# Fitting an antibody to a charged, polar face of ribosomal protein uS9

The chosen site on uS9, a protein of the bacterial small ribosomal subunit, posed a problem of mixed chemistry. Its helices and loops presented acidic and basic side chains, exposed backbone and scattered nonpolar patches. An antibody Fv covering such a surface had to repay buried polar groups for the water they lost while also matching the surface in shape.

Target sequence: MAVQYYEGIGRRKCATARVRILSGSGNFIVNDKNLGDYFTRFGDQETILAPFDATGETRSQYDVSVLVNGGGVTGQTDAVQLGLARAFVKMNSDYISVLRKAKLVTRDPRVKERKKPGLKRARKAPTYTKR

Starting Fv: VH: EVQLQQSGPELVKPGASVKMSCKASGYTFTVYYMHWVKQKPGQGLEWIGYIRPLNDNIKYNEKFKGKATLTSDKSSSTAYMELSSLTSEDSAVYYCARYGLDDYWGQGTLVTVSA VL: DIVMTQSPATLSVTPGDRVSLSCRASQSIKDFLHWYRQKSHESPRLLIKYASLLASGIPSRFSGSGSGSDFTLSINSVEPEDVGVYYCQNDKKTPYTFGSGTKLEIK

Predicted structure:
């Protein structure tokens, strides 16, 4: 069964973006506004859409929803781009290399499904109650 | 640099088949859709279909189902299109293209169907 | 299928003129509209992506506007090298149809 959506979190300066992608019809909504209505500066949309270009994914086949807060417009634009790139990595890990070549992701993937070492077993191991 | 190098012109007889190639370089071949476009002499552009080598995601314009067959070879980074049961209506230049925020197009393969 | 209707079919201009080329889709395609120029004996070249985003290396005299079903490509000062046929294309849904083209020529 396919996951309902894939989520990536992007942070830049004081901005944080939660980006979700799912199969759809090309809607791209940022804080309840269309992409072009929310980000109006020259170059903003190209910056945000770079992960689609780097992965070869077709924009019109997906719906994207973004909640972004904090920072200024440049920080928010960068946070959304990073969140979208991270959502693509969760959708298909084969995208890591092309996204890194495009400098759209920098996070080391070896921490994405981390189990805490020893916590569970530490509780089990000290059954000795000597002194 | 991204480059799409297409195979040379073909002169073929009606009823035959032809298979043309589009060799890609300068990008990760498997993740991008390769599109094919037909242009009859002196006429406009007609979208044929696409193939994504990563997962063999193939889509055809209904007009070309049964006429065109799209395949790819990941090891050689080459996309192929085969046209079957050729008629004079198939005489055209055929382009391969990789779409993105910037597009890259091959130089075209001229197919001439002549008795 | 989404039908893309371009007008005019031919546009004869003098260098320096401002020109506008029209493209209409038979149904809403949001901003999934792209513009190409094809010079004689060449492959098409992308000018504008997603209705308004200027492609890399394209001069700033080119611009695109529109959303939904009505789109315009503008050239604010035509140069002789702009001669060619201009196509719009939908990529909202397959088939990714092209318009019939507008031929731009210098008179």

All structures and binding effects here were predicted, not measured, and may be mistaken. Binder residues carry HC for heavy chain or LC for light chain, and residues without a prefix belong to the target. Numbering is sequential along each chain and follows no antibody scheme. A script made each candidate by changing the template, meaning the best design so far.

## CDR-H2 at Glu57 and Tyr95

The first candidate carried HC R52M in CDR-H2. HC Arg52 formed a salt bridge with Glu57 and hydrogen bonds to Tyr95 and the backbone of Thr55. Predicted affinity was far lower. The variant could not be placed reliably on the target, so its contacts were unknown. Methionine is long and flexible like arginine, but probably could not compensate for the missing charge and hydrogen bond donors.

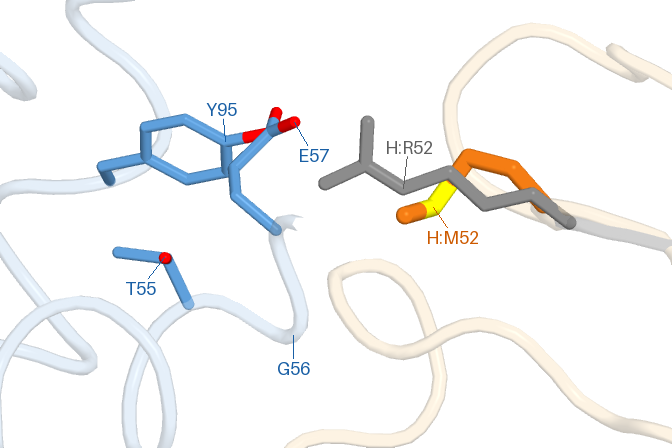
HC R52M, with the old side chain in gray, the new one in orange, and target residues Thr55, Gly56, Glu57 and Tyr95 in blue. In every panel, a dashed line is a polar contact in that particular model; the text goes by what most predictions agree on, which may be fewer bonds.

HC R52N replaced the same partner of Thr55, Glu57 and Tyr95 with a short polar amide. This candidate was a much poorer predicted binder, again with no trustworthy bound structure. An ability to form hydrogen bonds was apparently insufficient without arginine's reach and charge.

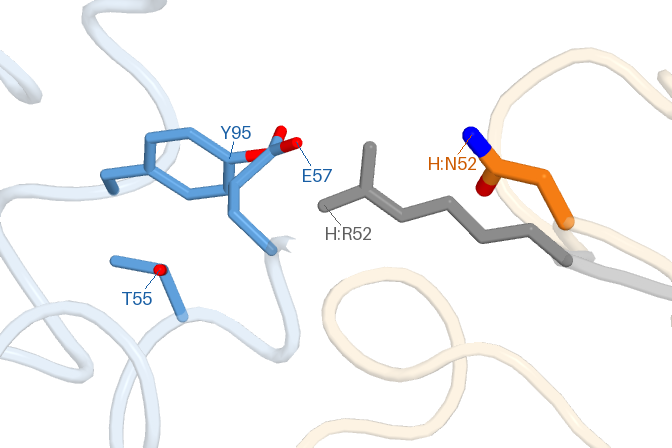
HC R52N beside target residues Thr55, Glu57 and Tyr95.

## The stretch from Leu49 to Gln61

In HC G100D + LC D31G, one aspartate was added and another removed. HC Gly100 in CDR-H3 had only grazed Asp53, while LC Asp31 in CDR-L1 had formed a salt bridge with Arg59. By the model, the pair was far less likely to bind, and its placement was uncertain. The new carboxylate may have repelled Asp53, and glycine could not pair with Arg59, but neither change was tested alone.

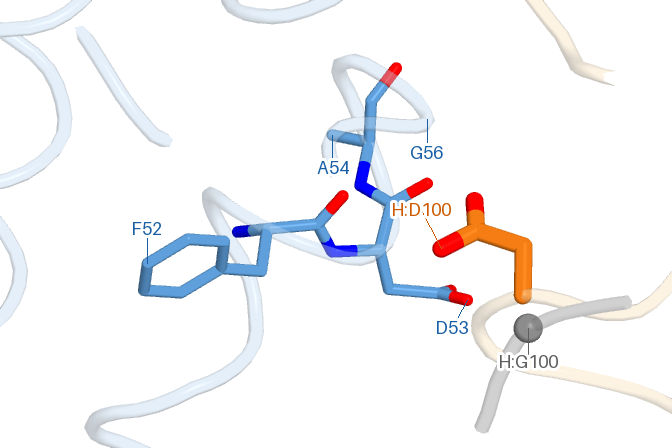
HC G100D, overlaid on the earlier design's pose, near target residues Phe52, Asp53, Ala54 and Gly56.

HC Y50V shortened a CDR-H2 tyrosine that made only slight contact with Gln61. The change was expected to hurt badly. Valine had no consistent target contact, and on the other chain LC Tyr50 lost its packing against Leu49. That indirect loss suggested that the heavy chain ring helped hold the binding surface in shape.

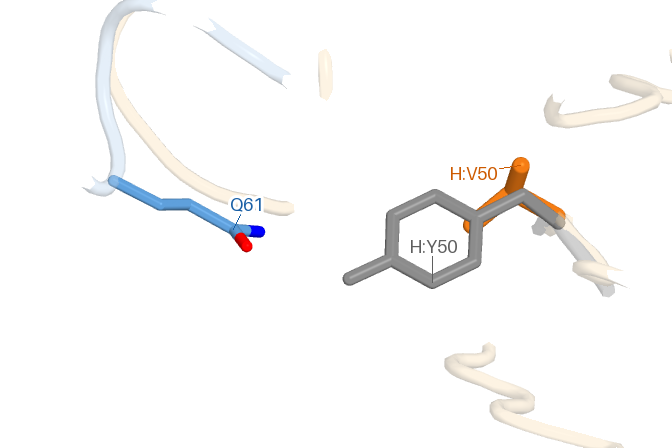
HC Y50V beside target residue Gln61.

The next candidate combined HC L101A + LC L54I. HC Leu101 in CDR-H3 rested against Leu49 and Asp53, and its backbone hydrogen bonded to Asp53; LC Leu54 in CDR-L2 brushed Glu46. Predicted affinity was lower. Alanine kept the Asp53 contacts but lost Leu49, while isoleucine lay at the fringe of Phe42 and Glu46. LC Lys49 gained a salt bridge to Asp53, but HC Tyr32 lost its hold on that residue and LC Tyr50 left Leu49. Thinner nonpolar cover over Leu49 was a plausible cause, though the two changes could not be separated.

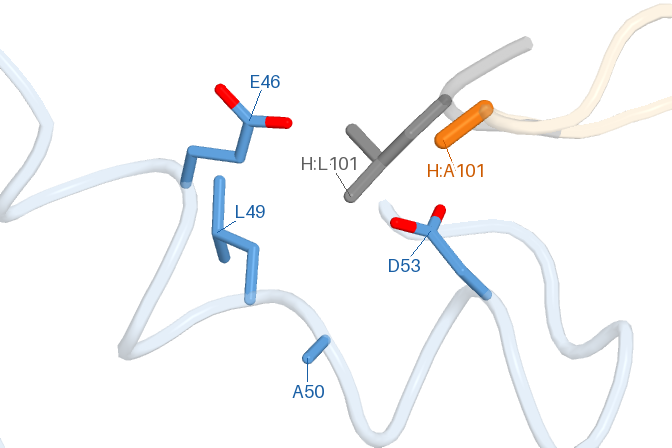
HC L101A among target residues Glu46, Leu49, Ala50 and Asp53.

HC Y33A removed a CDR-H1 ring that lay against Gly56. The result was a far poorer predicted binder. Alanine made no lasting contact, and packing was also lost between HC Thr28 and Val98 and between HC Tyr32 and Gly56. A flat ring suits the exposed backbone of a glycine, and this one may also have braced its own loop.

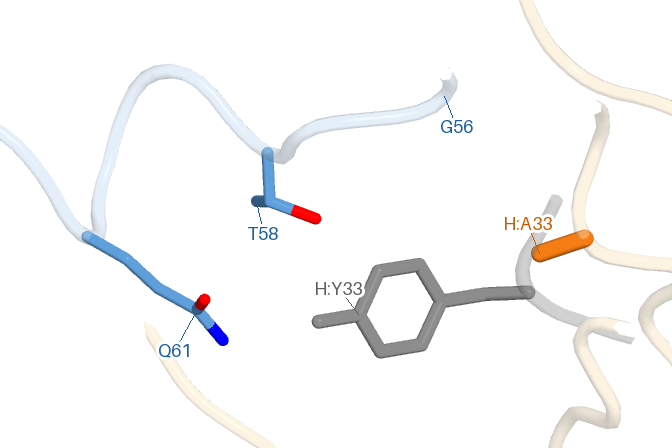
HC Y33A near target residues Gly56, Thr58 and Gln61.

## CDR-H2 and the Tyr95 helix

HC L54M changed a CDR-H2 leucine that skimmed Asn92, Asp94 and Tyr95. Predicted affinity was higher, and this candidate became the template. Methionine made only light contact with Asn92 and Tyr95, so the contacts did not explain the gain. Its flexible, unbranched chain may have settled more easily beside the aromatic ring.

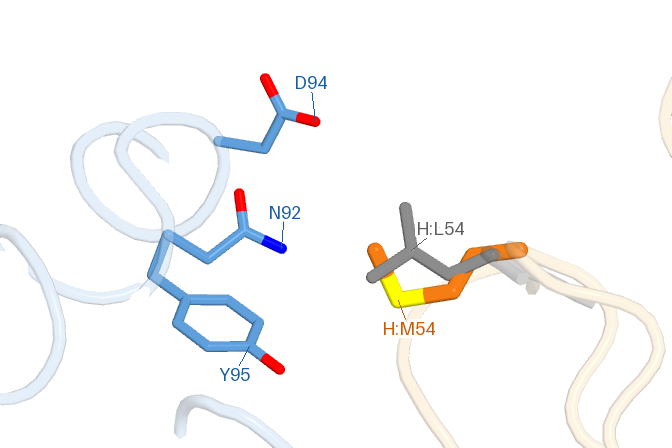
HC L54M beside target residues Asn92, Asp94 and Tyr95.

On this template, HC R52Q put a longer amide than asparagine where arginine engaged Thr55, Glu57 and Tyr95. The model found binding far less likely and gave no dependable arrangement of the complex. Methionine, asparagine and glutamine are all neutral, which pointed to the charged guanidinium group as the feature that mattered.

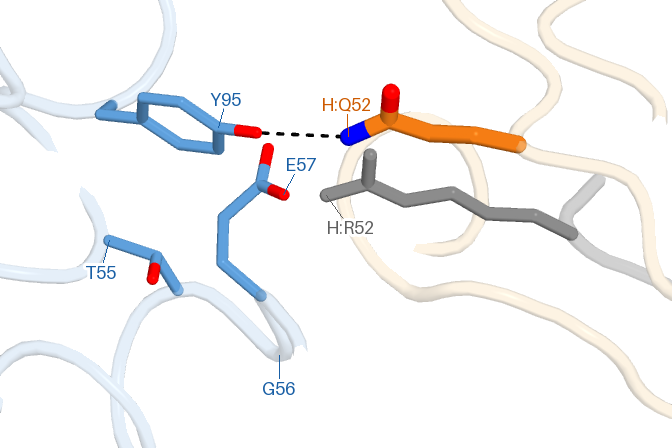
HC R52Q with target residues Thr55, Gly56, Glu57 and Tyr95.

## Around Leu49 and Asp53

LC Y50D put an acid in place of a CDR-L2 tyrosine that leaned on Leu49 and Arg59. The candidate was a poorer predicted binder. Aspartate formed a salt bridge with Arg59, and CDR-H1 gained some packing, although HC Tyr32 stopped packing against Asp53. Leu49, however, lost contact with both this position and HC Leu101. The added ion pair, which had to compete with water, probably did not repay the lost nonpolar contact.

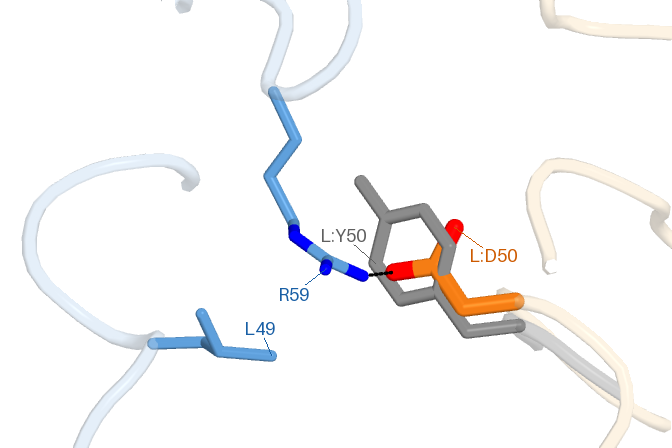
LC Y50D beside target residues Leu49 and Arg59.

HC L101Y enlarged the leucine that touched Leu49 and Asp53 and bonded to Asp53 through its backbone. Predicted affinity fell sharply. Tyrosine still met both residues, but the backbone hydrogen bond disappeared and LC Tyr50 lost Leu49. New packing appeared elsewhere, at Ala54 and Tyr95. The ring may have displaced CDR-H3; together with the alanine candidate, this suggested a space suited to leucine's size.

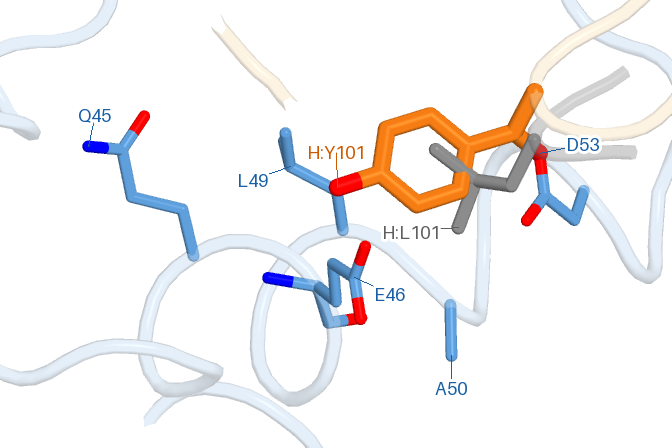
HC L101Y among target residues Gln45, Glu46, Leu49, Ala50 and Asp53.

HC R98Y replaced a CDR-H3 arginine in marginal contact with Asp53. This change was expected to hurt. Tyrosine found no stable partner on the target. HC Val31 and HC Tyr32 gained some packing, but HC Tyr32 lost its Asp53 contacts and HC Leu101 lost Leu49. Arginine may have supported the loop or supplied useful positive charge near Asp53.

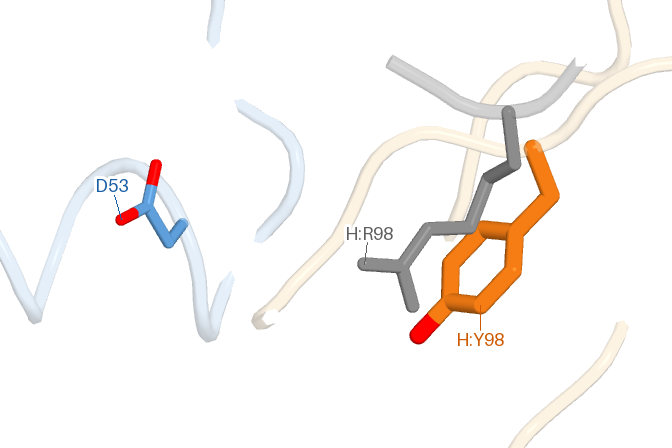
HC R98Y near target residue Asp53.

## CDR-L1, CDR-H1 and their neighbors

HC D102N + LC K30Q exchanged two charged side chains for amides. HC Asp102 in CDR-H3 had just reached Asp53, and LC Lys30 in CDR-L1 had hydrogen bonded to Asn27 and the backbone of Ser25. The candidate was a better predicted binder, and both changes joined the template. Asparagine made no persistent contact, and glutamine only brushed Ser25, Gly26 and Asn27. The backbone of LC Lys92 regained a hydrogen bond to Ser60, while HC Tyr32 lost packing against Asp53. Relief of repulsion near Asp53 was a reasonable explanation, but neither change could be credited alone.

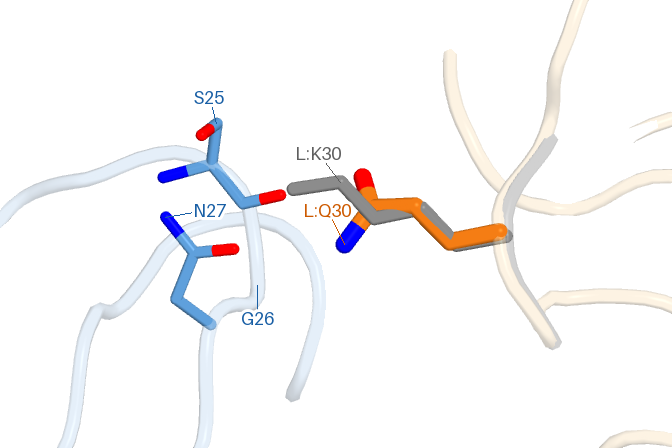
LC K30Q beside target residues Ser25, Gly26 and Asn27.

HC T28E + LC L53H altered a CDR-H1 threonine lying against Val98 and a CDR-L2 leucine lying against Gln45 and Glu46. By the model, this candidate was less likely to bind. Glutamate kept the Val98 contact, and histidine hydrogen bonded to Glu46 but left Gln45. Despite extra packing at Thr55 and Tyr95, HC Tyr32 and HC Leu101 lost their hydrogen bonds to Asp53, and LC Tyr50 lost Leu49. Either change may have shifted the fit at the expense of the center.

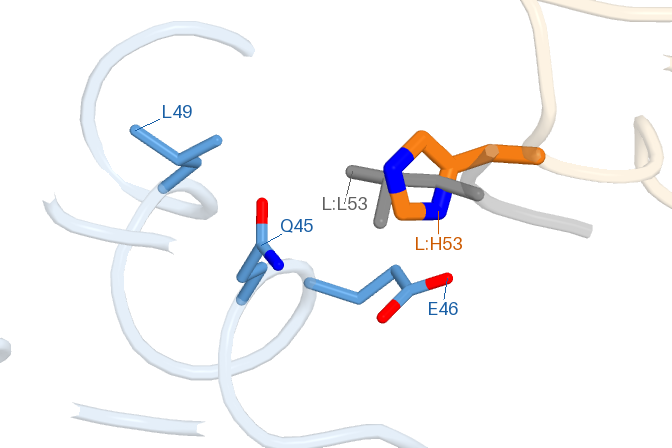
LC L53H near target residues Gln45, Glu46 and Leu49.

HC Y32H put a smaller ring in CDR-H1, where tyrosine had hydrogen bonded to the backbones of Asp53 and Ala54 and rested on Ala54 and Gly56. Predicted affinity was higher, and the change was carried forward. Histidine kept only the Gly56 contact, while HC Val31 gained packing against Val98. The smaller ring may have let the loop sit closer, and the old hydrogen bonds may have offered little advantage over bonds to water.

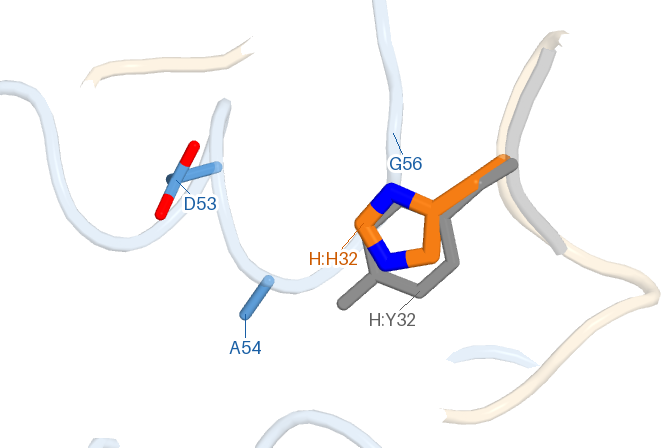
HC Y32H beside target residues Asp53, Ala54 and Gly56.

HC R98I + LC F32L replaced the arginine at the edge of Asp53 and a CDR-L1 phenylalanine that covered Gly26, Arg59 and Ser60. Together, the changes were expected to hurt. Isoleucine had no regular target contact, and leucine retained Arg59 and Ser60 but not Gly26. LC Gln30 gained a hydrogen bond to the Gly26 backbone, while LC Lys92 lost its bond to Ser60. Removing the arginine may have contributed, as HC R98Y suggested, and so may losing the broad ring.

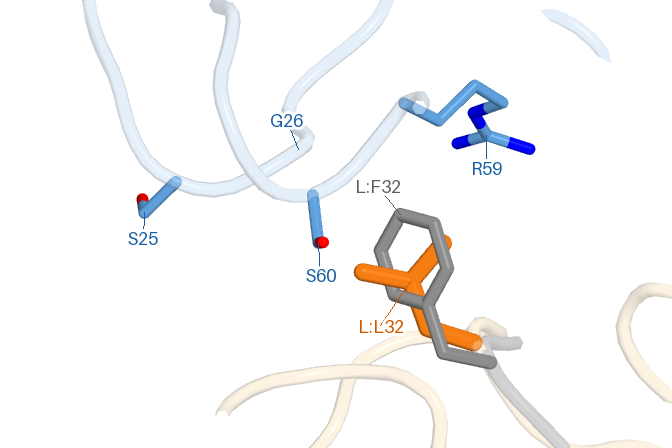
LC F32L among target residues Ser25, Gly26, Arg59 and Ser60.

## The whole interface

The best design carried HC Y32H + HC L54M + HC D102N + LC K30Q. It was a far better predicted binder than the starting Fv, and in its confidently modelled interface HC Met54 packed against Tyr95 and LC Gln30 hydrogen bonded to Asn27.

Final Fv: VH: EVQLQQSGPELVKPGASVKMSCKASGYTFTVHYMHWVKQKPGQGLEWIGYIRPMNDNIKYNEKFKGKATLTSDKSSSTAYMELSSLTSEDSAVYYCARYGLNDYWGQGTLVTVSA VL: DIVMTQSPATLSVTPGDRVSLSCRASQSIQDFLHWYRQKSHESPRLLIKYASLLASGIPSRFSGSGSGSDFTLSINSVEPEDVGVYYCQNDKKTPYTFGSGTKLEIK

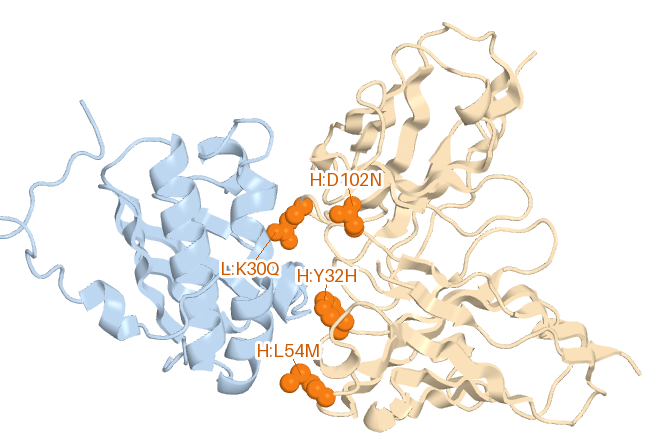
The final complex, with the target in pale blue, the binder in pale orange and side chains that differ from the start as orange spheres.

The predictions favored an interface anchored by HC Arg52 at Thr55, Glu57 and Tyr95, with HC Leu101 and LC Tyr50 covering Leu49 and the HC Leu101 backbone bonded to Asp53. They also favored keeping HC Tyr33, HC Tyr50 and HC Arg98 despite their sparse contacts, alongside a flexible nonpolar HC Met54 and a compact HC His32. Less certainly, because the evidence came from paired changes, they supported LC Asp31 and LC Phe32 at Arg59, a small HC Gly100, and the neutral amides HC Asn102 and LC Gln30.

By the model, the things to avoid were neutral replacements for HC Arg52, resizing HC Leu101, trading the supporting rings for small side chains and, probably, placing acids near Asp53. New polar contacts did not raise predicted affinity in any candidate that also gave up packing on Leu49.